# An antibody Fv against bacterial glutaredoxin

The surface covered by this antibody fragment lay on a bacterial glutaredoxin, a small redox protein. It comprised a loop bearing a proline and a phenylalanine, the adjoining helix, and a neighbouring, more polar loop.

Target sequence: MPIVELYTSPFCGYCIVAKRLLVDRNLNYVEVDLSNEPNRRSEMLLRSGGSHTVPQIFINNKHVGGCNELRALDRSGELSKMIST

Starting Fv: VH: EVQLQESGPSLVKPSQTLSLTCSVTGDSISRDLLSWIRKFPGNKLEYMGYISYRDNTNYHPSLKSRISITRDTSKNQHYLQLSSVTTEDTATYYCANKEHFYWGEGTLVTVSA VL: DIVLTQSPATLSVTPGDSVSLSCRASQSVLTIVHWYQQKSHESPRLLIKYASELVSGIPSRFSGSGSGTDFTLSINSVETEDFGMYFCQQLMDDHVTFGGGTKLEIK

Predicted starting complex, target first:
């Protein structure tokens, strides 16, 4: 099973879209809500190569990017390939 | 069913601190985010900020120097303090549960000399 | 901040009329718009979430549509209990903002 991780905040439209996409694909995910764990923002920055915005999405520890990047992976079929391998 | 109720003084003098309580029933606040929102005369709404269930806060930038949101999980209550109030702080104050989008009935606070 | 402009400010109707309330955003908010009803001396009540999703327990005469910058709340055959204030809210980021509201009143 792939491990999907998202860094989010409570008021984040792109986070909502990303999570809905994952649910629509029957993917479980682990959410790091920065309002509850603000000390993990530095972790997000390090893992994302300096991206300050949410969401930041990782599949099997590989940085996908944000919502737009996840949607692009889905549209291209690459998301399905990453999951099934 | 979650219910929220605001309480506190209805009249506050300029330069004083406005202090309000939000009492929550039907759910525990220990695992929830609660917001404070105010409605000015003329129906303009302003999101003031929130406190997370880990006591982390996020405040509207225009209020950051004057606002404090706290909670007491043993009483299932949230608190708003707004210091150095002026007549421009006259508004109806609401608490709201972000996750359930429930709002309290609101309490009118008038700031007047 | 993202500005939400609601129109009209007041809408006077007779029960049985069908109406549409507008909410326009100053920049795209995708579909991350909620609609609330607030009657006098009552709590605000969530009607529509995410632009078009009817909340459980809300009458089916309410519907929402739109994406991007233009959003509409529609009420088919207004009932007497529907009079009150309606406002939209966007939640694209931590700078949550609200529309100025539309008052639905009896003609």
């Amino acid at each position: 099973m792939p491990i999907v991780e998202l860094y989010t905040s409570p008021f984040c439209g792109y986070c909502i879209v990303a999570k809905r996409l994952l649910v629509d694909r029957n993917l479980n995910y682990v959410e790091v809500d920065l309002s509850n764990e603000p000390n993990r923002r530095s972790e997000m920055l390090l893992r994302s190569g300096g991206s300050h915005t949410v969401p930041q999405i990782f599949i099997n520890n590989k940085h996908v990017g944000g919502c737009n990047e996840l949607r692009a992976l889905d549209r291209s079929g690459e998301l399905s390939k990453m999951i099934s391998t | 069913e979650v219910q929220l109720q605001e309480s506190g003084p209805s009249l506050v003098k300029p330069s004083q601190t406005l202090s309000l309580t939000c009492s929550v029933t039907g759910d525990s606040i220990s695992r929830d985010l609660l917001s404070w929102i105010r409605k000015f005369p003329g129906n303009k709404l302003e999101y003031m900020g929130y406190i997370s269930y880990r006591d982390n806060t996020n405040y509207h930038p225009s209020l950051k120097s004057r606002i404090s949101i706290t909670r007491d999980t043993s009483k299932n209550q949230h608190y708003l303090q707004l210091s150095s109030v002026t007549t421009e702080d006259t508004a109806t104050y609401y608490c709201a549960n972000k996750e359930h989008f429930y709002w309290g009935e609101g309490t009118l606070v008038t700031v007047s000399a | 901040d993202i500005v939400l402009t609601q129109s009209p400010a007041t809408l006077s109707v007779t029960p049985g009329d069908s109406v549409s309330l507008s909410c326009r955003a100053s920049q795209s908010v995708l579909t991350i718009v909620h609609w609330y009803q607030q009657k006098s001396h009552e709590s605000p009540r969530l009607l529509i979430k995410y632009a078009s999703e009817l909340v459980s327990g809300i009458p089916s005469r309410f519907s929402g549509s739109g994406s991007g910058t233009d959003f509409t709340l529609s009420i088919n055959s207004v009932e007497t209990e529907d009079f009150g204030m309606y406002f939209c809210q966007q939640l694209m980021d931590d700078h949550v903002t609200f529309g100025g509201g539309t008052k639905l009143e009896i003609k």

The light chain lay against the target helix, from Gly13 to Arg20, while the heavy chain met target Pro10 and the stretch from Ser35 to Pro38. Both chains touched target Phe11. Numbering is sequential along each chain rather than following an antibody scheme.

All complexes described here were modelled, and all binding outcomes were predicted from them, not measured. Each variant was compared with the template, the best design up to that point.

## Phe11 and its flanks

The first variant carried light-chain V96I, at a CDR-L3 valine that rested against target Phe11. The modelled interface improved. Isoleucine kept that contact, although heavy-chain Tyr47 lost its own with the ring. The extra methylene probably filled the space beside Phe11 more snugly, and this variant became the template.

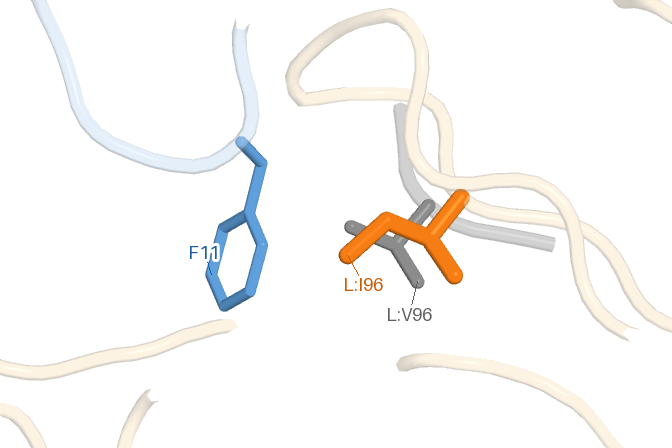
Light-chain V96I beside target Phe11, with the old side chain gray, the new one orange and the target blue. Dashes in these pictures mark polar contacts in a single prediction; the text goes by what most predictions agree on, which may be fewer bonds.

Heavy-chain S52R was next combined with light-chain L30D, I32R and Y50W. The serine had hydrogen-bonded to the backbone of target Ser35; the light-chain residues had touched target Tyr14 (Leu30), Gly13 and Ile16 (Ile32), and Ile16 and Arg20 (Tyr50). This variant was far less likely to bind, by the model, and was discarded. No reliable pose emerged, so the cause was uncertain, though charges at hydrophobic contacts and crowding at the serine site were both plausible.

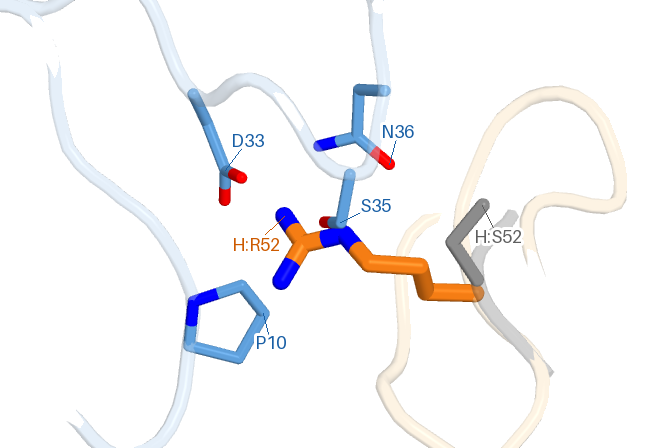
Heavy-chain S52R overlaid on the template's pose, near target Pro10, Asp33, Ser35 and Asn36.

## CDR-H2 and the light-chain loops

Heavy-chain N56V replaced an asparagine that hydrogen-bonded to the backbone of target Ser35 and touched Pro38. The modelled interface was about as good as before, and the template stayed. Valine packed against both target residues, while heavy-chain Tyr50 lost contact with Ser35. Nonpolar packing apparently made up for the hydrogen bond.

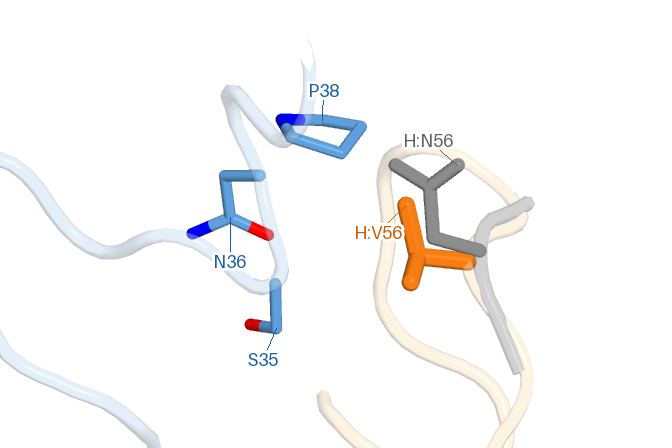
Heavy-chain N56V near target Ser35, Asn36 and Pro38.

The same N56V change was then joined by heavy-chain I29S and light-chain T31Y and D94L. Neither Ile29 nor Thr31 had held a steady contact, and Asp94 had only grazed target Pro10 and Phe11. The result was a better predicted binder, and all four changes entered the template. Light-chain Tyr31 reached target Val17 and Arg20, light-chain Leu94 settled against Phe11, and heavy-chain Tyr47 regained that ring. Heavy-chain Val56 behaved as before, and Ser29 made no steady contact. Since N56V alone had been neutral, the new light-chain packing was the likeliest explanation, though neither of those changes was tested alone.

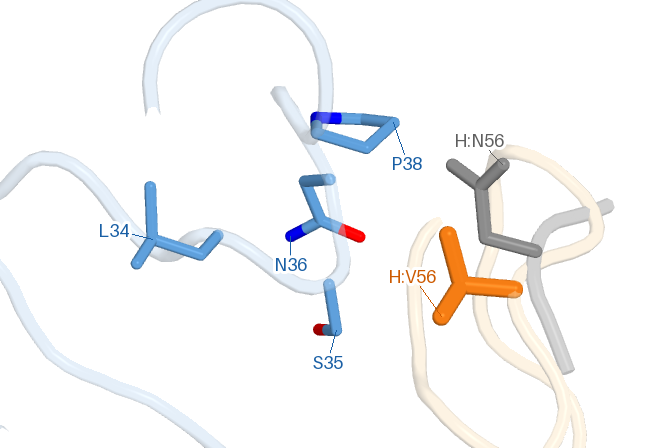
Heavy-chain N56V alongside target Leu34, Ser35, Asn36 and Pro38.

Another variant combined heavy-chain Y50F, at a tyrosine touching target Pro10 and Phe11, with light-chain E53F and I96L. Glu53 had formed a salt bridge with target Arg20, and Ile96 had packed against Phe11. The modelled interface deteriorated sharply, and the changes were dropped. The model could not place this variant with confidence. Phenylalanine cannot form a salt bridge, but the missing tyrosine hydroxyl or leucine's different branching might also have mattered.

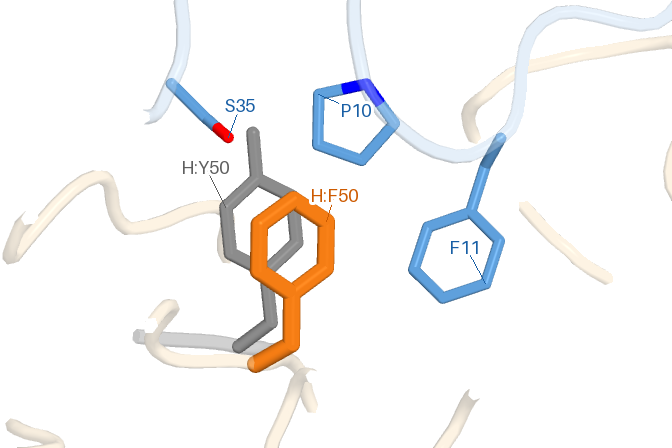
Heavy-chain Y50F overlaid on the template's pose, near target Pro10, Phe11 and Ser35.

Heavy-chain S52P and light-chain I96M altered the serine bonded to target Ser35 and the isoleucine beside Phe11. Together they gave a much poorer predicted binder, which was set aside. Met96 still touched Phe11, but Pro52 had no steady contact, and heavy-chain Leu33 and Val56 lost target Pro10 and Phe11, and Pro38, respectively. Light-chain gains at target Val17 and Arg20 did not compensate. Proline lacks a hydroxyl and restricts the backbone, so it may have unseated the heavy-chain side.

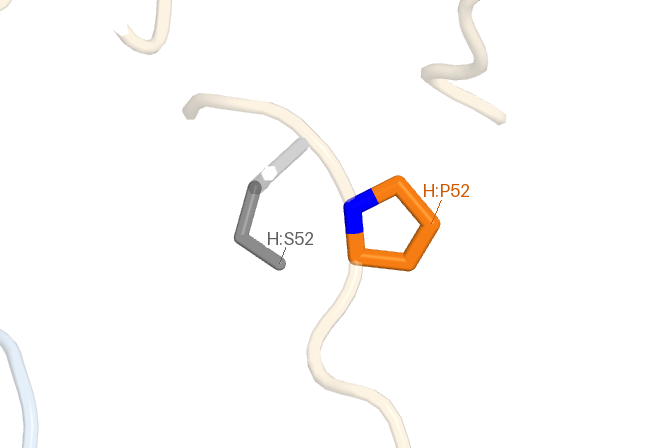
Heavy-chain S52P, with the template overlaid on the variant's pose and no target residue close enough to draw.

Heavy-chain Y53K and V56N were tried with light-chain I32V. The old residues had touched target Asn36, Ser35 and Pro38, and Gly13 and Ile16, respectively. By the model, binding was about equally likely, so the template stood. Lys53 kept Asn36, and Asn56 restored the backbone hydrogen bond to Ser35, but the shorter Val32 no longer reached Ile16. Small gains elsewhere, including a hydrogen bond from light-chain Tyr31 to target Arg20, may have helped balance that loss.

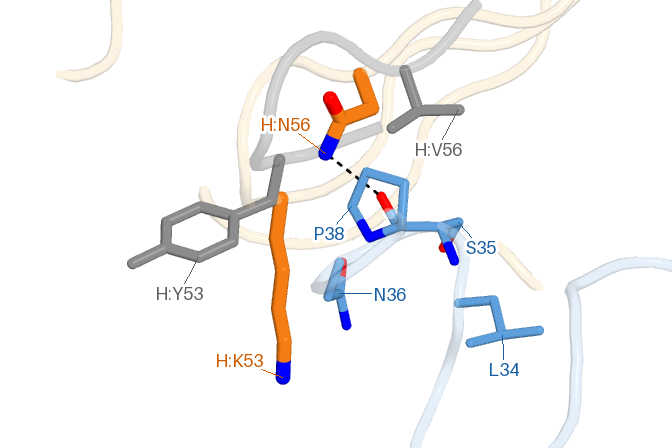
Heavy-chain V56N and Y53K near target Leu34, Ser35, Asn36 and Pro38.

Light-chain V33L changed a CDR-L1 residue with no steady target contact. The modelled interface neither improved nor deteriorated appreciably, and valine was retained. Leucine also stayed clear of the target, which probably explained the indifference.

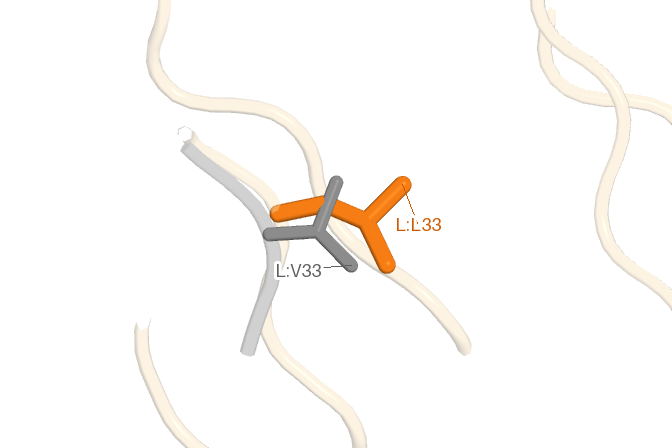
Light-chain V33L, with no target residue close enough to draw.

Heavy-chain Y53K was then paired with heavy-chain R54S; both old side chains had rested on target Asn36. This variant was more likely to bind, by the model, and became the template. Both new residues touched Asn36, Ser54 hydrogen-bonded to its backbone, and light-chain Tyr31 gained a hydrogen bond to target Arg20. A short hydroxyl side chain may have suited the loop's backbone better than a long arginine, although the lysine could also have contributed.

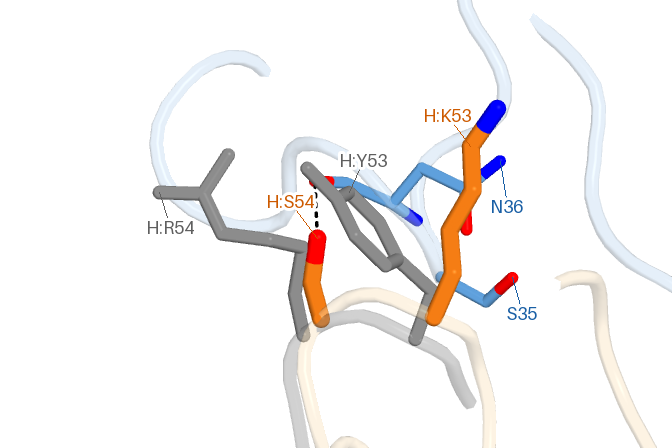
Heavy-chain R54S and Y53K beside target Ser35 and Asn36.

Tyrosines were introduced by heavy-chain S35Y and S52Y and light-chain D93Y. Heavy-chain Ser35 and light-chain Asp93 had only brushed target Phe11, whereas Ser52 had bonded to the target's Ser35. The variant was a far poorer predicted binder and was rejected. Tyr52 spread over target Pro10, Asp33, Ser35 and Asn36 and hydrogen-bonded to Asp33, while the other tyrosines made little or no contact. However, heavy-chain Leu33 and Tyr50 lost Pro10, and the backbone bond of Ser54 moved from Asn36 to Ser35. The added bulk seemed to have displaced an existing fit.

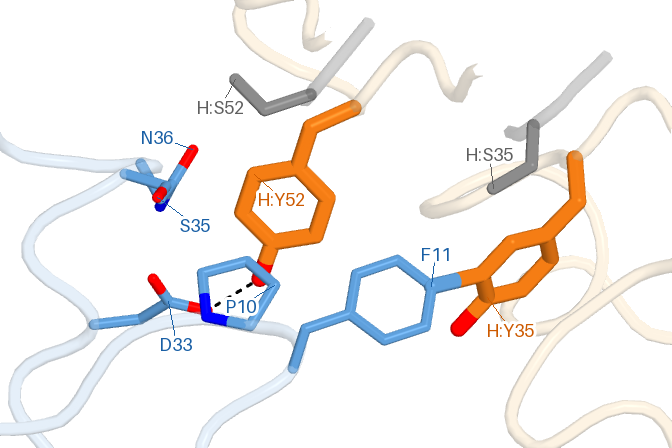
Heavy-chain S52Y and S35Y near target Pro10, Phe11, Asp33, Ser35 and Asn36.

## The pocket between the chains

Heavy-chain H100F, at a CDR-H3 histidine packed against target Phe11, came with light-chain D93I and H95P. Asp93 had skimmed that ring, and His95 had no steady contact. The modelled interface improved, and all three changes were carried forward. Each new residue had much the same contacts as its predecessor, while heavy-chain Tyr47 lost Phe11 and light-chain Tyr31 lost its hydrogen bond. The contacts thus did not explain the gain; a less polar pocket or a stiffer CDR-L3 might have.

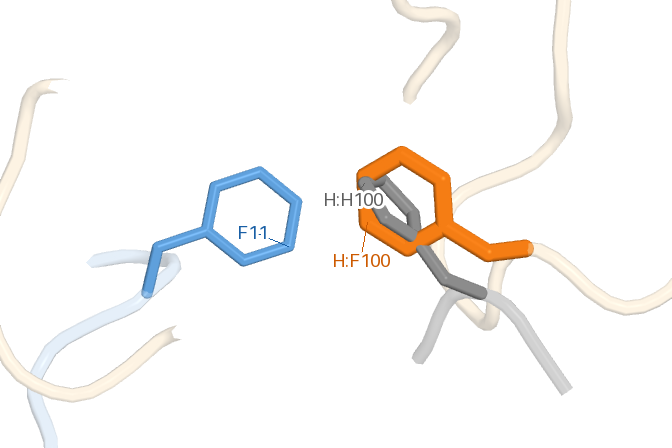
Heavy-chain H100F beside target Phe11.

Heavy-chain L33F enlarged a CDR-H1 residue lying against target Pro10 and Phe11. It was neither a better nor a poorer predicted binder, and leucine stayed. Phenylalanine kept both partners, and heavy-chain Lys98 came into contact with Phe11. Either hydrophobic side chain appeared adequate.

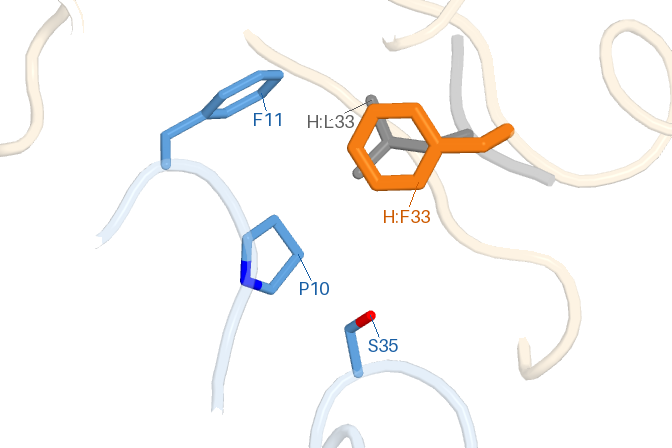
Heavy-chain L33F near target Pro10, Phe11 and Ser35.

The next variant held heavy-chain Y50N and F100Y with light-chain Y50M and L94V. Heavy-chain Tyr50 had covered target Pro10 and Phe11, light-chain Tyr50 had covered Ile16 and Arg20, and the other two had touched Phe11. The modelled interface deteriorated greatly, leaving the template in place. Asn50 only grazed Phe11, and heavy-chain Lys98 lost a salt bridge with target Asp33; the other replacements kept their partners. Removing an aromatic wall from the pocket was a plausible cause, though it was not isolated.

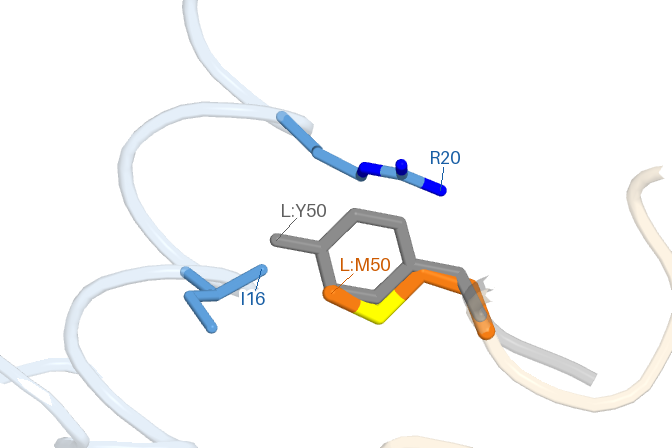
Light-chain Y50M beside target Ile16 and Arg20.

## CDR-L1 and the target helix

Heavy-chain R31S, at a position without steady contact, accompanied light-chain Y31T and L94G. Tyr31 had lain on target Val17 and Arg20, and Leu94 on Phe11. By the model this variant was less likely to bind, and it was not kept. None of the new residues held a steady contact, and light-chain Leu30 lost target Tyr14. The smaller side chains probably gave up useful packing, consistent with the earlier gain when Tyr31 and Leu94 arrived.

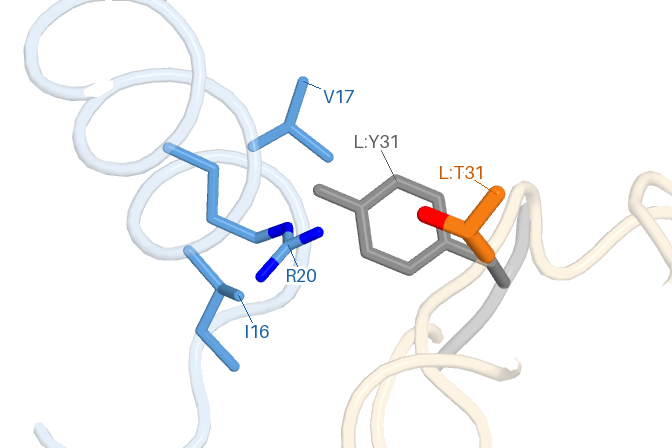
Light-chain Y31T near target Ile16, Val17 and Arg20.

Light-chain Y31F, Y50F, L91V and I93N were made together. The tyrosines had spanned target Ile16, Val17 and Arg20 between them, while Leu91 had packed against Phe11 and Ile93 had brushed it. The modelled interface held roughly level, and the template remained. All these contacts persisted, and Phe31 also reached Ile16. The rings, rather than their hydroxyls, seemed to do the work on this helix.

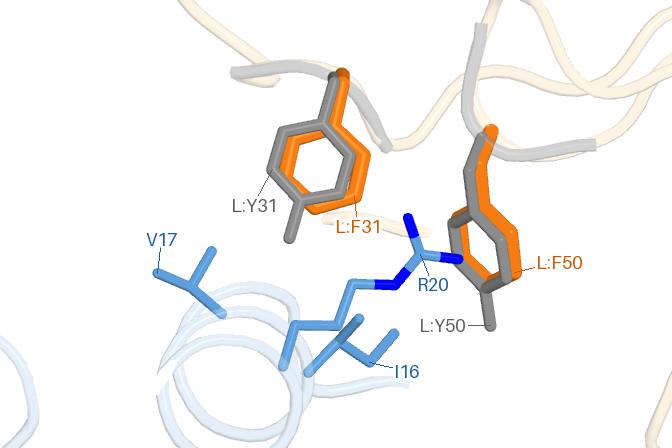
Light-chain Y31F and Y50F against target Ile16, Val17 and Arg20.

## The interface as a whole

The best design carried heavy-chain I29S, Y53K, R54S, N56V and H100F, and light-chain T31Y, D93I, D94L, H95P and V96I. It was a far better predicted binder than the starting Fv, with a confidently modelled interface.

Final Fv: VH: EVQLQESGPSLVKPSQTLSLTCSVTGDSSSRDLLSWIRKFPGNKLEYMGYISKSDVTNYHPSLKSRISITRDTSKNQHYLQLSSVTTEDTATYYCANKEFFYWGEGTLVTVSA VL: DIVLTQSPATLSVTPGDSVSLSCRASQSVLYIVHWYQQKSHESPRLLIKYASELVSGIPSRFSGSGSGTDFTLSINSVETEDFGMYFCQQLMILPITFGGGTKLEIK

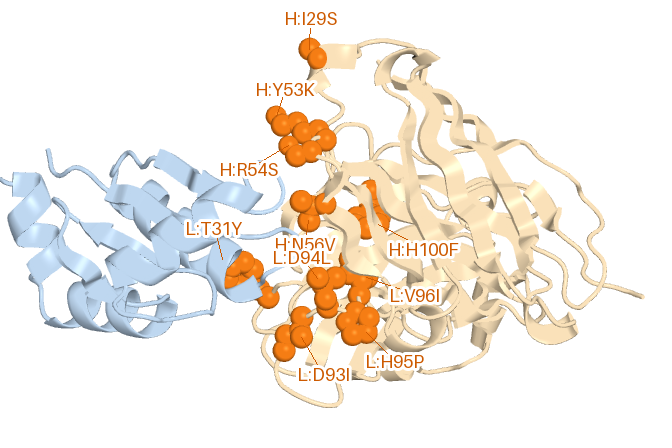
The final complex, with the target pale blue, the binder pale orange and side chains that differ from the start as orange spheres.

The predictions favored a hydrophobic enclosure for target Phe11, built from heavy-chain Leu33, Tyr50 and Phe100 and light-chain Leu91, Leu94 and Ile96. Along the target helix, they favored aliphatic residues at light-chain positions 30 and 32 and aromatic rings, tyrosine or phenylalanine, at 31 and 50. Light-chain Met92 added a backbone hydrogen bond to target Gly13.

At the target's polar loop, the model preferred small hydrogen-bonding residues, heavy-chain Ser52 and Ser54, while position 56 accepted valine or asparagine. Salt bridges joined light-chain Glu53 to target Arg20 and heavy-chain Lys98 to target Asp33.

The predictions argued against bulk or proline at heavy-chain position 52, replacing heavy-chain Tyr50, placing charges on the helix's hydrophobic face, losing either salt bridge, or stripping back light-chain positions 31 and 94. Each warning came from variants with several changes, so none was established for a single residue.